A helical minibinder against an ABM domain-containing protein

The target was an ABM domain-containing protein: MLFTQTPAPPYYAVIFTSKRTNVEQKQYDAAAQKMEELAKDLDGFLGIESVRDEHGVGITVSYWDSLEAIKEWKAHTAHQRVQKKGKKDWYESYTTRICKVEHAYTNKDSLLEQEADE

The starting design was a 78-residue minibinder: MDLKEVIEELKNTDDYDEAVDIVEDAIEELESDDEGQEFFDLLVEPAKENLKKFFPLLKVFMAVKLGNPDFYGAFFGH

The predicted pose of the binder on its target:
């Protein structure tokens, strides 16, 4: 997994930490990679980084250019029928945090876009 | 089940909740993992030209059929 490039702050990060109830097999990695490739073209989406260990503990961080983009994403995924069809037990626990990124720095210039001069 | 007809029905459906119902109903009728992979691949093609409509449907597929809710994850929980 390559780390994503993000623009000059400010922007927003959605941090999802979780523990899966079951460790899933790795044969789904190709579908997840395809989803990441498609996501690059979503309006307001800046990038996503995700890891999950062999014990089912995971961290996913998605980056957005606005709170409005996050709200739109959440609205599209809040279909209660999906939750009722038995997928609500995917996680033993999870926490979601929505953060404003005010500063960023890196040792790899390719991971951050430079601020444009006026 | 004719997956190409399901895709055409999805292309002609503008209501998000109805489209999700179509995807979920198709998933319940899948008979094999190979058919599931075919459905995913068929959903990806129109997403390349209409991402706003089809990316949310792919998220449903990832969560419901593939058991990978991480593209849904921040918004499944409370």
């Amino acid at each position: 997994m390559l780390f994503t490039q993000t623009p000059a702050p400010p922007y927003y990060a959605v941090i999802f930490t979780s523990k899966r109830t079951n460790v899933e097999q790795k044969q789904y990695d190709a579908a997840a990679q395809k989803m990441e490739e498609l996501a690059k073209d979503l309006d307001g989406f800046l990038g996503i980084e995700s890891v999950r260990d062999e014990h089912g503990v995971g961290i996913t961080v998605s980056y957005w250019d606005s709170l409005e983009a996050i709200k739109e994403w959440k609205a599209h995924t809040a279909h209660q029928r999906v939750q009722k069809k038995g997928k609500k037990d995917w996680y033993e626990s999870y926490t979601t945090r929505i953060c404003k990124v005010e500063h960023a720095y890196t040792n790899k210039d390719s991971l951050l876009e430079q601020e444009a001069d006026e | 089940m004719d997956l190409k007809e399901v895709i055409e029905e999805l292309k002609n459906t503008d209501d998000y909740d109805e489209a999700v119902d179509i995807v979920e109903d198709a998933i319940e009728e899948l008979e094999s993992d190979d058919e599931g992979q075919e459905f995913f691949d068929l959903l990806v093609e129109p997403a390349k030209e209409n991402l706003k409509k089809f990316f949310p449907l792919l998220k449903v597929f990832m969560a419901v059929k593939l058991g990978n809710p991480d593209f849904y994850g921040a918004f499944f929980g409370h």

The binder's fourth helix lay across the target's helices, with Phe55 against target Met35, Leu38, Ala39, Leu42 and Trp73, and Leu58 and Met62 also touching target Met35. Binder Pro69 met target Arg20, Trp90 and Tyr91, while binder Asp21, Glu24 and Asp70 formed salt bridges with target arginines. All structures and binding effects here were calculated, and experiments would be needed to confirm them.

Each trial made replacements in the binder and was compared with the parent sequence, the best design up to that point.

Trial 1. With Ala47Phe and Lys48Arg, predicted affinity decreased. Phe47 touched target Leu38 as alanine had, while binder Leu51 lost that contact. Arg48 came near target Lys34, so repulsion between positive charges may have contributed. Neither replacement was kept.

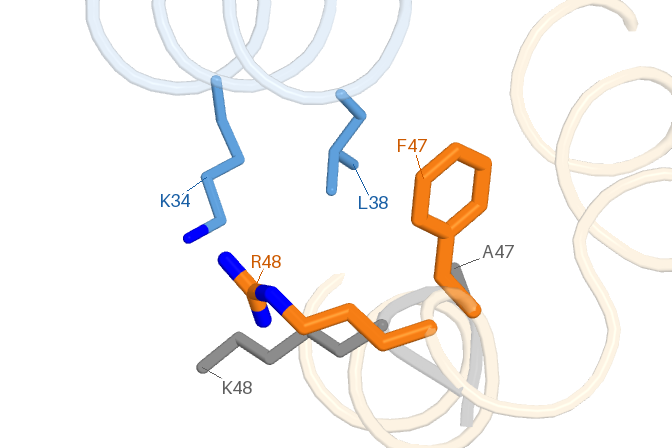
Ala47Phe and Lys48Arg beside target Lys34 and Leu38, with old side chains gray, new ones orange and target residues blue. Dashes in these pictures mark polar contacts in a single prediction; the text goes by what most predictions agree on, which may be fewer bonds.

Trial 2. The variant carrying Leu58Phe and Leu66Arg was predicted to bind more weakly and was dropped. Phe58 reached target Leu38 as well as Met35, but the binder shifted, and Arg66 only grazed target Gln25 and Gln27 where leucine had rested on target Tyr28. Losing that nonpolar contact was one plausible cost.

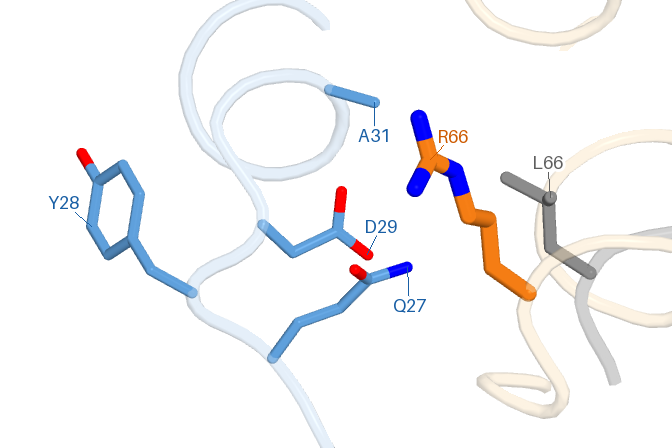
Leu66Arg near target Gln27, Tyr28, Asp29 and Ala31.

Trial 3. Leu58Ala, Phe76Met and Gly77Leu sharply decreased predicted affinity and were discarded. No reliable arrangement of the complex emerged. Of the three original residues, only Leu58 had a steady partner, target Met35, which made its shortening the likeliest cause.

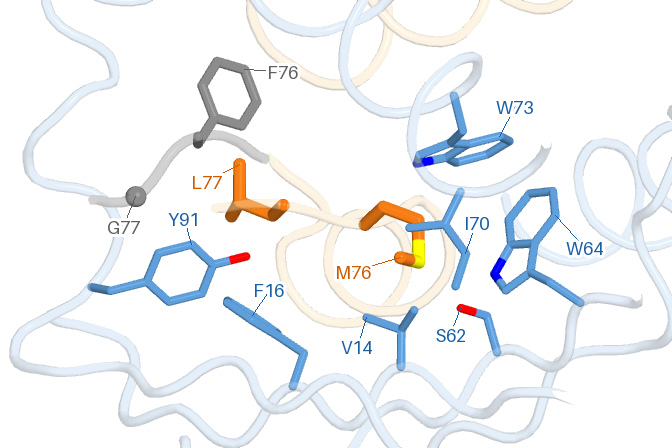
Phe76Met and Gly77Leu, overlaid on the parent's pose, near target Phe16, Trp73 and Tyr91.

Trial 4. Phe40Trp with Met62Lys was predicted to bind far more weakly and was set aside. The binder could not be placed with confidence. Phe40 had touched target Ala31 and Lys34, and Met62 target Ala31 and Met35; either a larger ring or a charge could have disturbed this largely nonpolar patch.

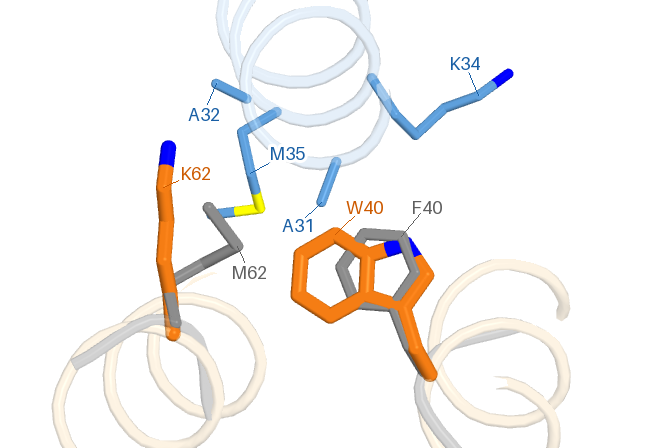
Phe40Trp and Met62Lys, overlaid on the parent's pose, near target Ala31, Lys34 and Met35.

Trial 5. Gly73Leu left predicted affinity about the same. Glycine had brushed target Phe16 and Tyr91, whereas leucine lay against target Trp90. The added contact brought no evident benefit, and glycine stayed.

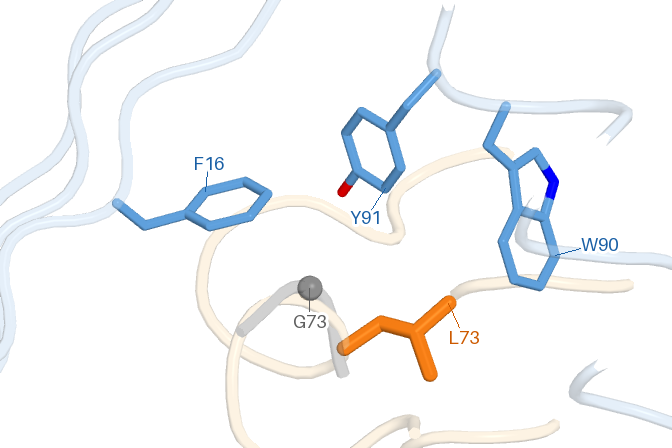
Gly73Leu among target Phe16, Trp90 and Tyr91.

Trial 6. Val20Ala, Asn50Asp and Pro69Ser together made little difference to predicted affinity. In a shifted pose, position 20 moved from target His79 to Arg81, and position 50 remained without a partner. Ser69 exchanged proline's packing for hydrogen bonds to target Tyr91. The parent sequence stood.

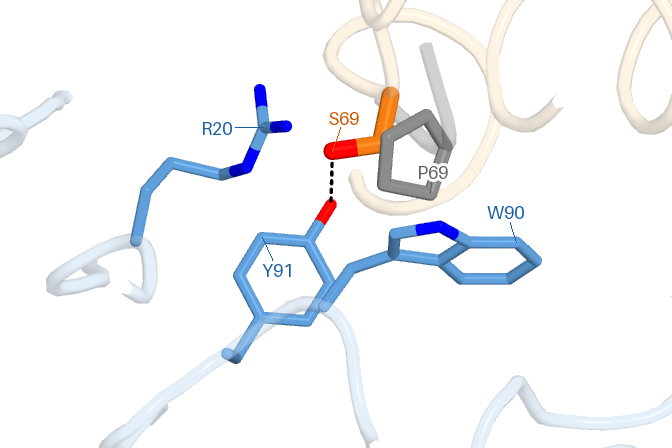
Pro69Ser beside target Arg20, Trp90 and Tyr91.

Trial 7. After Pro69Gln and Phe75Thr, predicted affinity was essentially unchanged, and neither was adopted. Gln69 gave up target Arg20 but retained Trp90 and Tyr91, hydrogen-bonding to the latter through its backbone. As the binder moved, Thr75 met target Trp64, whereas phenylalanine had met Trp73.

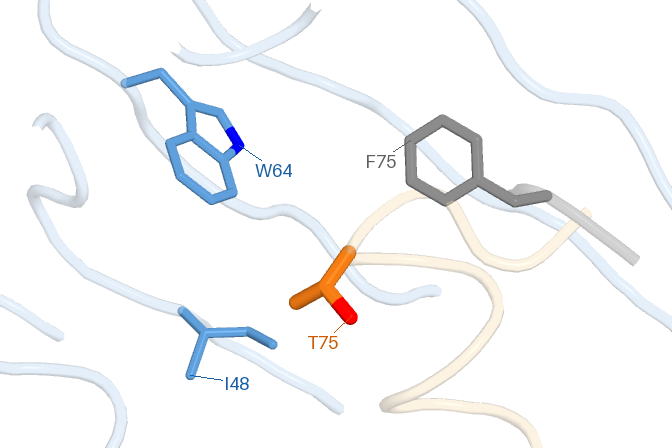
Phe75Thr near target Ile48 and Trp64, with the old binder overlaid on the new pose.

Trial 8. Val60Trp with Ala74Val was predicted to bind about as tightly as the parent sequence, which was retained. Tryptophan had the same partner as valine, target Val82. Position 74 went from skimming target Val14 and Phe16 to touching Thr60. Extra nonpolar bulk appeared tolerable but unrewarded.

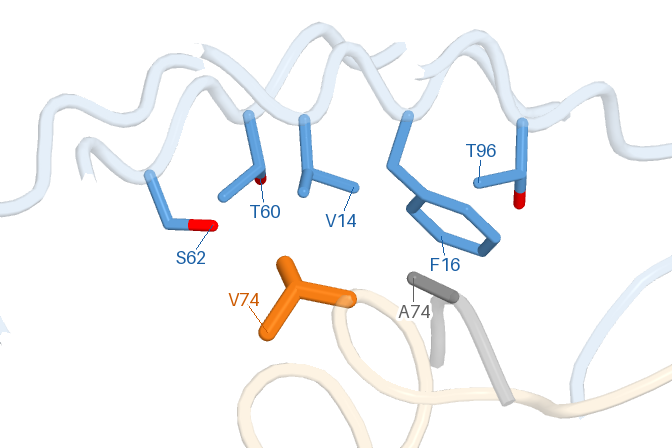
Ala74Val near target Val14, Phe16 and Thr60.

Trial 9. Phe55Glu, Leu58Val and Gly67Phe produced a large decrease in predicted affinity and were rejected. No dependable pose remained. The variant put a charge where Phe55 had met five hydrophobic target residues, shortened the leucine on target Met35, and stiffened a loop whose glycine backbone had bonded to target Arg20. Any of these could have contributed.

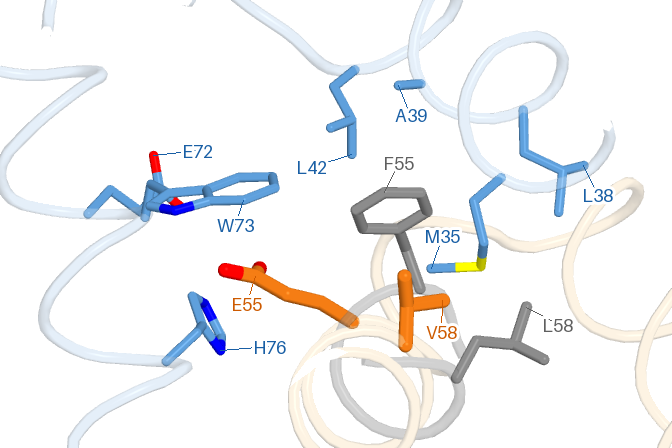
Phe55Glu and Leu58Val, overlaid on the parent's pose, near target Met35, Leu38, Leu42 and Trp73.

Trial 10. With Phe40Tyr and Phe76His, predicted affinity held level. Tyr40 preserved the contacts with target Ala31 and Lys34 and added a hydrogen bond to the Ala31 backbone. His76 bonded to target Thr77, where phenylalanine had lacked a stable partner. The new bonds may merely have repaid the cost of displacing water, and the pair was not kept.

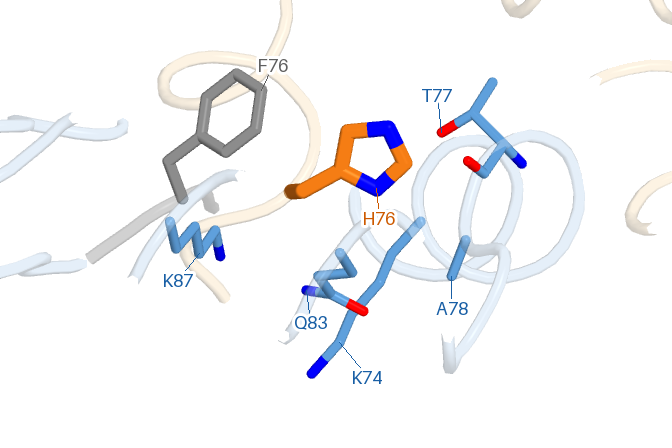
Phe76His near target Lys74, Thr77 and Gln83, with the old binder overlaid on the new pose.

Trial 11. Lys52Gly and Ala74Asn had no appreciable effect on predicted affinity. Lys52 had only grazed target Glu72, and Ala74 target Val14 and Phe16; neither new residue held a contact. There was apparently little to lose, and the parent sequence remained.

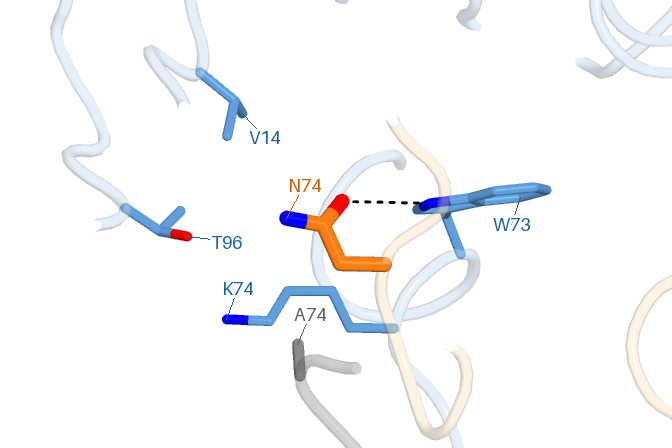
Ala74Asn near target Val14, Trp73 and Thr96, with the old binder overlaid on the new pose.

Trial 12. Lys52Gln with Gly77Val was predicted to bind much as before and was not taken forward. The binder shifted and Gln52 settled against target His76, but Val77, like glycine, found no lasting partner.

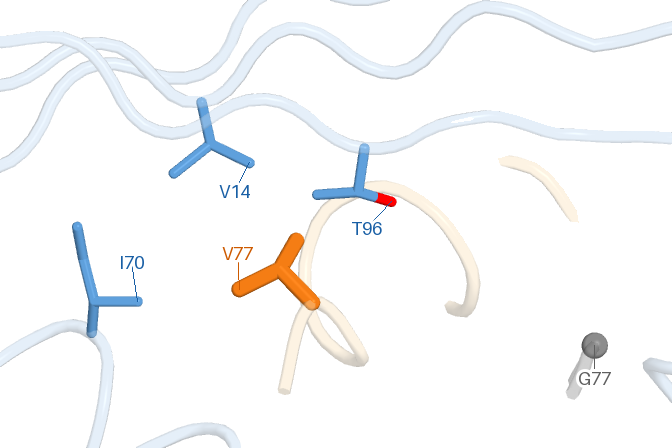
Gly77Val near target Val14, Ile70 and Thr96, with the old binder overlaid on the new pose.

Trial 13. Lys65Tyr increased predicted affinity. Lysine had made no consistent contact, whereas tyrosine lay against target Lys26, probably because an uncharged ring suits the hydrocarbon stem of a lysine. Binder Gln37 and Phe40 also reached target Tyr28, although some contacts elsewhere lapsed. This variant became the parent sequence.

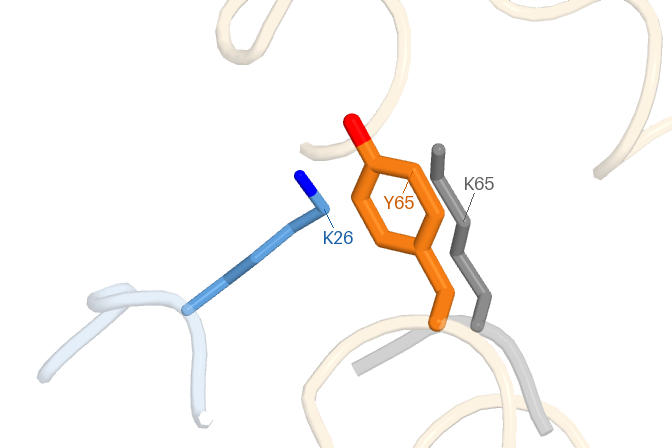
Lys65Tyr beside target Lys26.

Trial 14. The variant with Gly77Leu and His78Asn was predicted to bind more tightly, and both were carried forward. Where glycine had been unengaged, Leu77 nestled against target Phe16, Tyr91 and Tyr94, an aromatic cluster that valine had not reached in trial 12. Position 78 traded faint contacts with target Gln83 and Tyr94 for a backbone hydrogen bond to target Lys74. Leucine's packing was an attractive explanation, though its effect was not isolated.

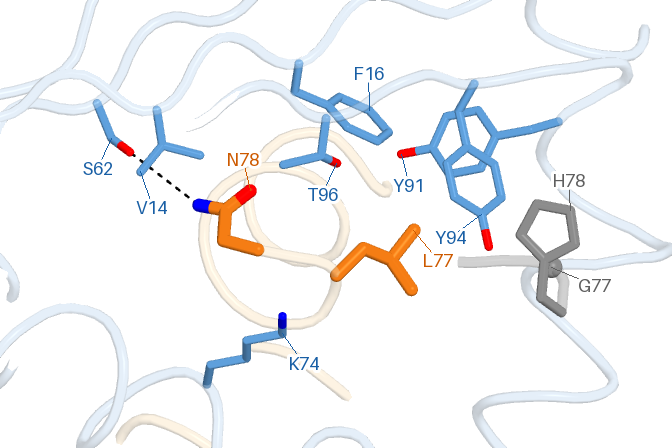
Gly77Leu and His78Asn near target Phe16, Lys74, Tyr91 and Tyr94, with the old binder overlaid on the new pose.

Trial 15. With Lys59Ala and Pro69Ser, predicted affinity increased, and both entered the parent sequence. Position 59 by then made only marginal contact, and alanine still brushed target Met35. Ser69 lost proline's contact with target Trp90 but added side-chain hydrogen bonds to target Arg20 and Tyr91. Since serine had accompanied no gain in trial 6, the benefit may have depended on the surrounding sequence or on removing Lys59.

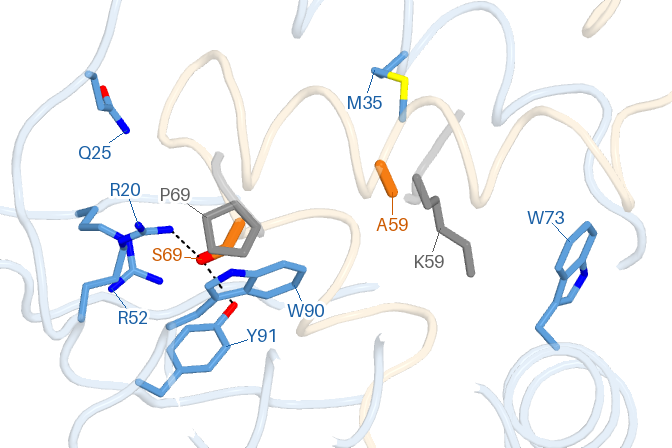
Lys59Ala and Pro69Ser with target Arg20, Met35, Trp90 and Tyr91.

Trial 16. Met62Leu with Ala74Lys was predicted to bind much more weakly and was abandoned. Leu62 held target Met35 but lost Ala31. Lys74 touched target Ile48 in addition to Thr60, while binder Ser69, Asp70 and Phe71 lost contacts with target Arg20, Ser50 and Ile48, respectively. A long, charged side chain may have crowded the target's strands, though Met62Leu could also have been responsible.

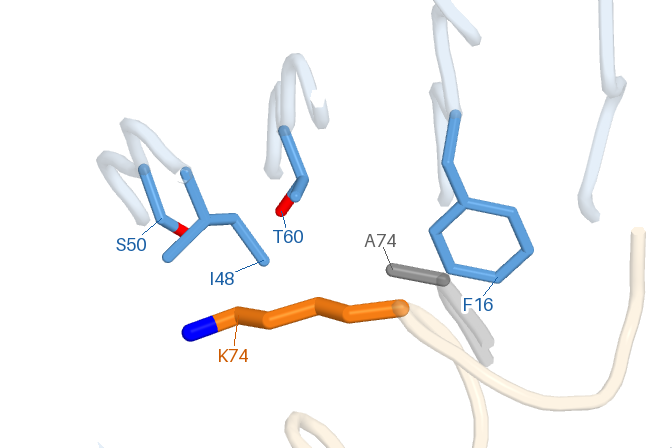
Ala74Lys near target Phe16, Ile48, Ser50 and Thr60.

Trial 17. Leu58Asp caused a steep decrease in predicted affinity, and leucine was retained. The complex no longer had a credible pose. Leucine had rested on target Met35, where a carboxylate would probably lose water without finding a compensating partner. This single replacement supported the suspicion that position 58 had mattered in trials 3 and 9.

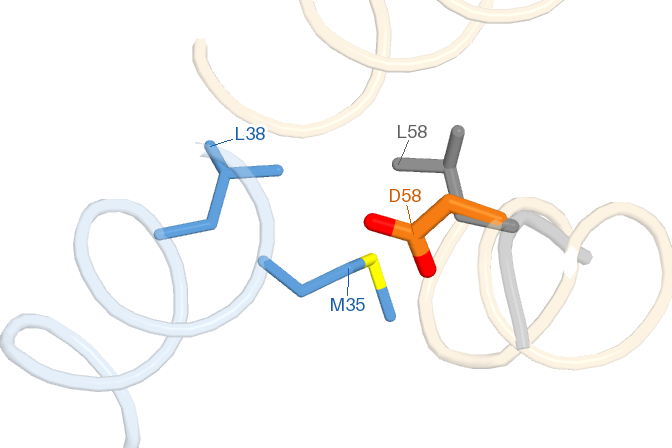
Leu58Asp, overlaid on the parent's pose, beside target Met35 and Leu38.

Trial 18. Asp17Ser and Ser69Met decreased predicted affinity and were not kept. Asp17 had touched target Gln80 and hydrogen-bonded to the backbone of target Arg81, whereas serine met only target His79. Met69 reached target Trp90 but lacked serine's side-chain bonds to target Arg20 and Tyr91. Polar contacts lost at either site could have explained the decline.

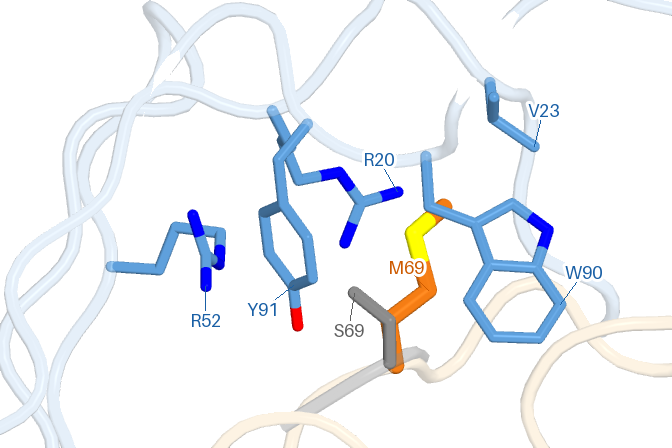
Ser69Met near target Arg20, Trp90 and Tyr91.

Trial 19. The variant bearing Thr13Ser, Asp34Glu and Phe76Met was predicted to bind more tightly, and all three were kept. Binder positions 13 and 34 had no steady contact before or after. Met76 retained target Thr77 but gave up Trp73 and Gln83, while binder Phe55 and Pro56 gained contact with target Trp73. Repacking around that tryptophan may have helped, but the contacts did not clearly explain the gain.

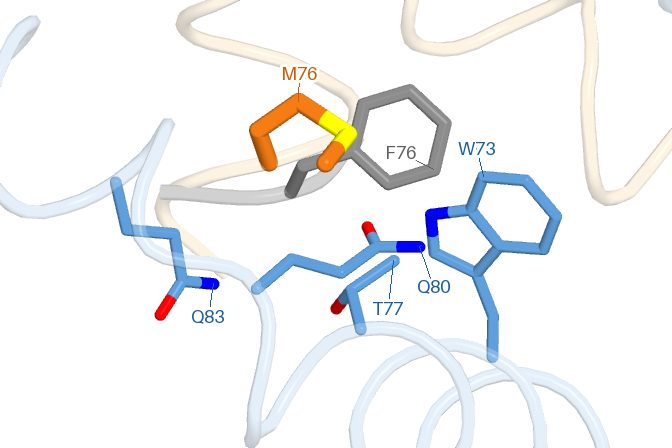
Phe76Met near target Trp73, Thr77, Gln80 and Gln83.

The design from trial 19 was the best overall, with a confidently modelled interface and a predicted affinity far above that of the start: MDLKEVIEELKNSDDYDEAVDIVEDAIEELESDEEGQEFFDLLVEPAKENLKKFFPLLAVFMAVYLGNSDFYGAFMLN

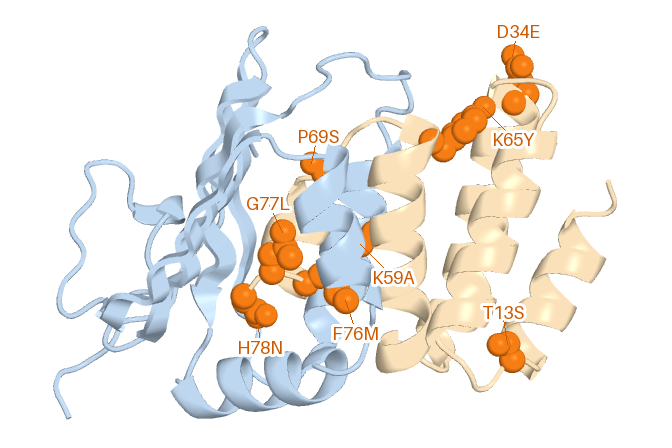
The final complex, with the target pale blue, the binder pale orange and side chains that differ from the start as orange spheres.

For this target, the predictions favored a hydrophobic core of binder Phe40, Leu51, Phe55, Leu58, Met62 and Phe71 over the helix bearing target Ala31, Met35 and Leu38. The evidence was clearest for leucine at position 58, since every variant with a smaller or charged residue there lost its pose. Binder Phe75 ended among target Leu42, Phe45, Ile48, Trp64 and Trp73, although a variant with threonine there had been tolerated early on.

Around that core, the predictions favored an aromatic residue at binder position 65 against target Lys26 and, in combination with other replacements, leucine at 77 against target Phe16, Tyr91 and Tyr94 and a small hydrogen-bonding residue at 69 beside target Arg20 and Tyr91. Binder Glu24, Asp33, Asp41 and Asp70 supplied salt bridges to target Lys85, Lys26, Lys34 and Arg52, respectively. The clearest thing to avoid was a charge at binder position 58. Charges at 55, 62, 66 or 74, and arginine near target Lys34, also accompanied weaker predicted binding, though always alongside other replacements.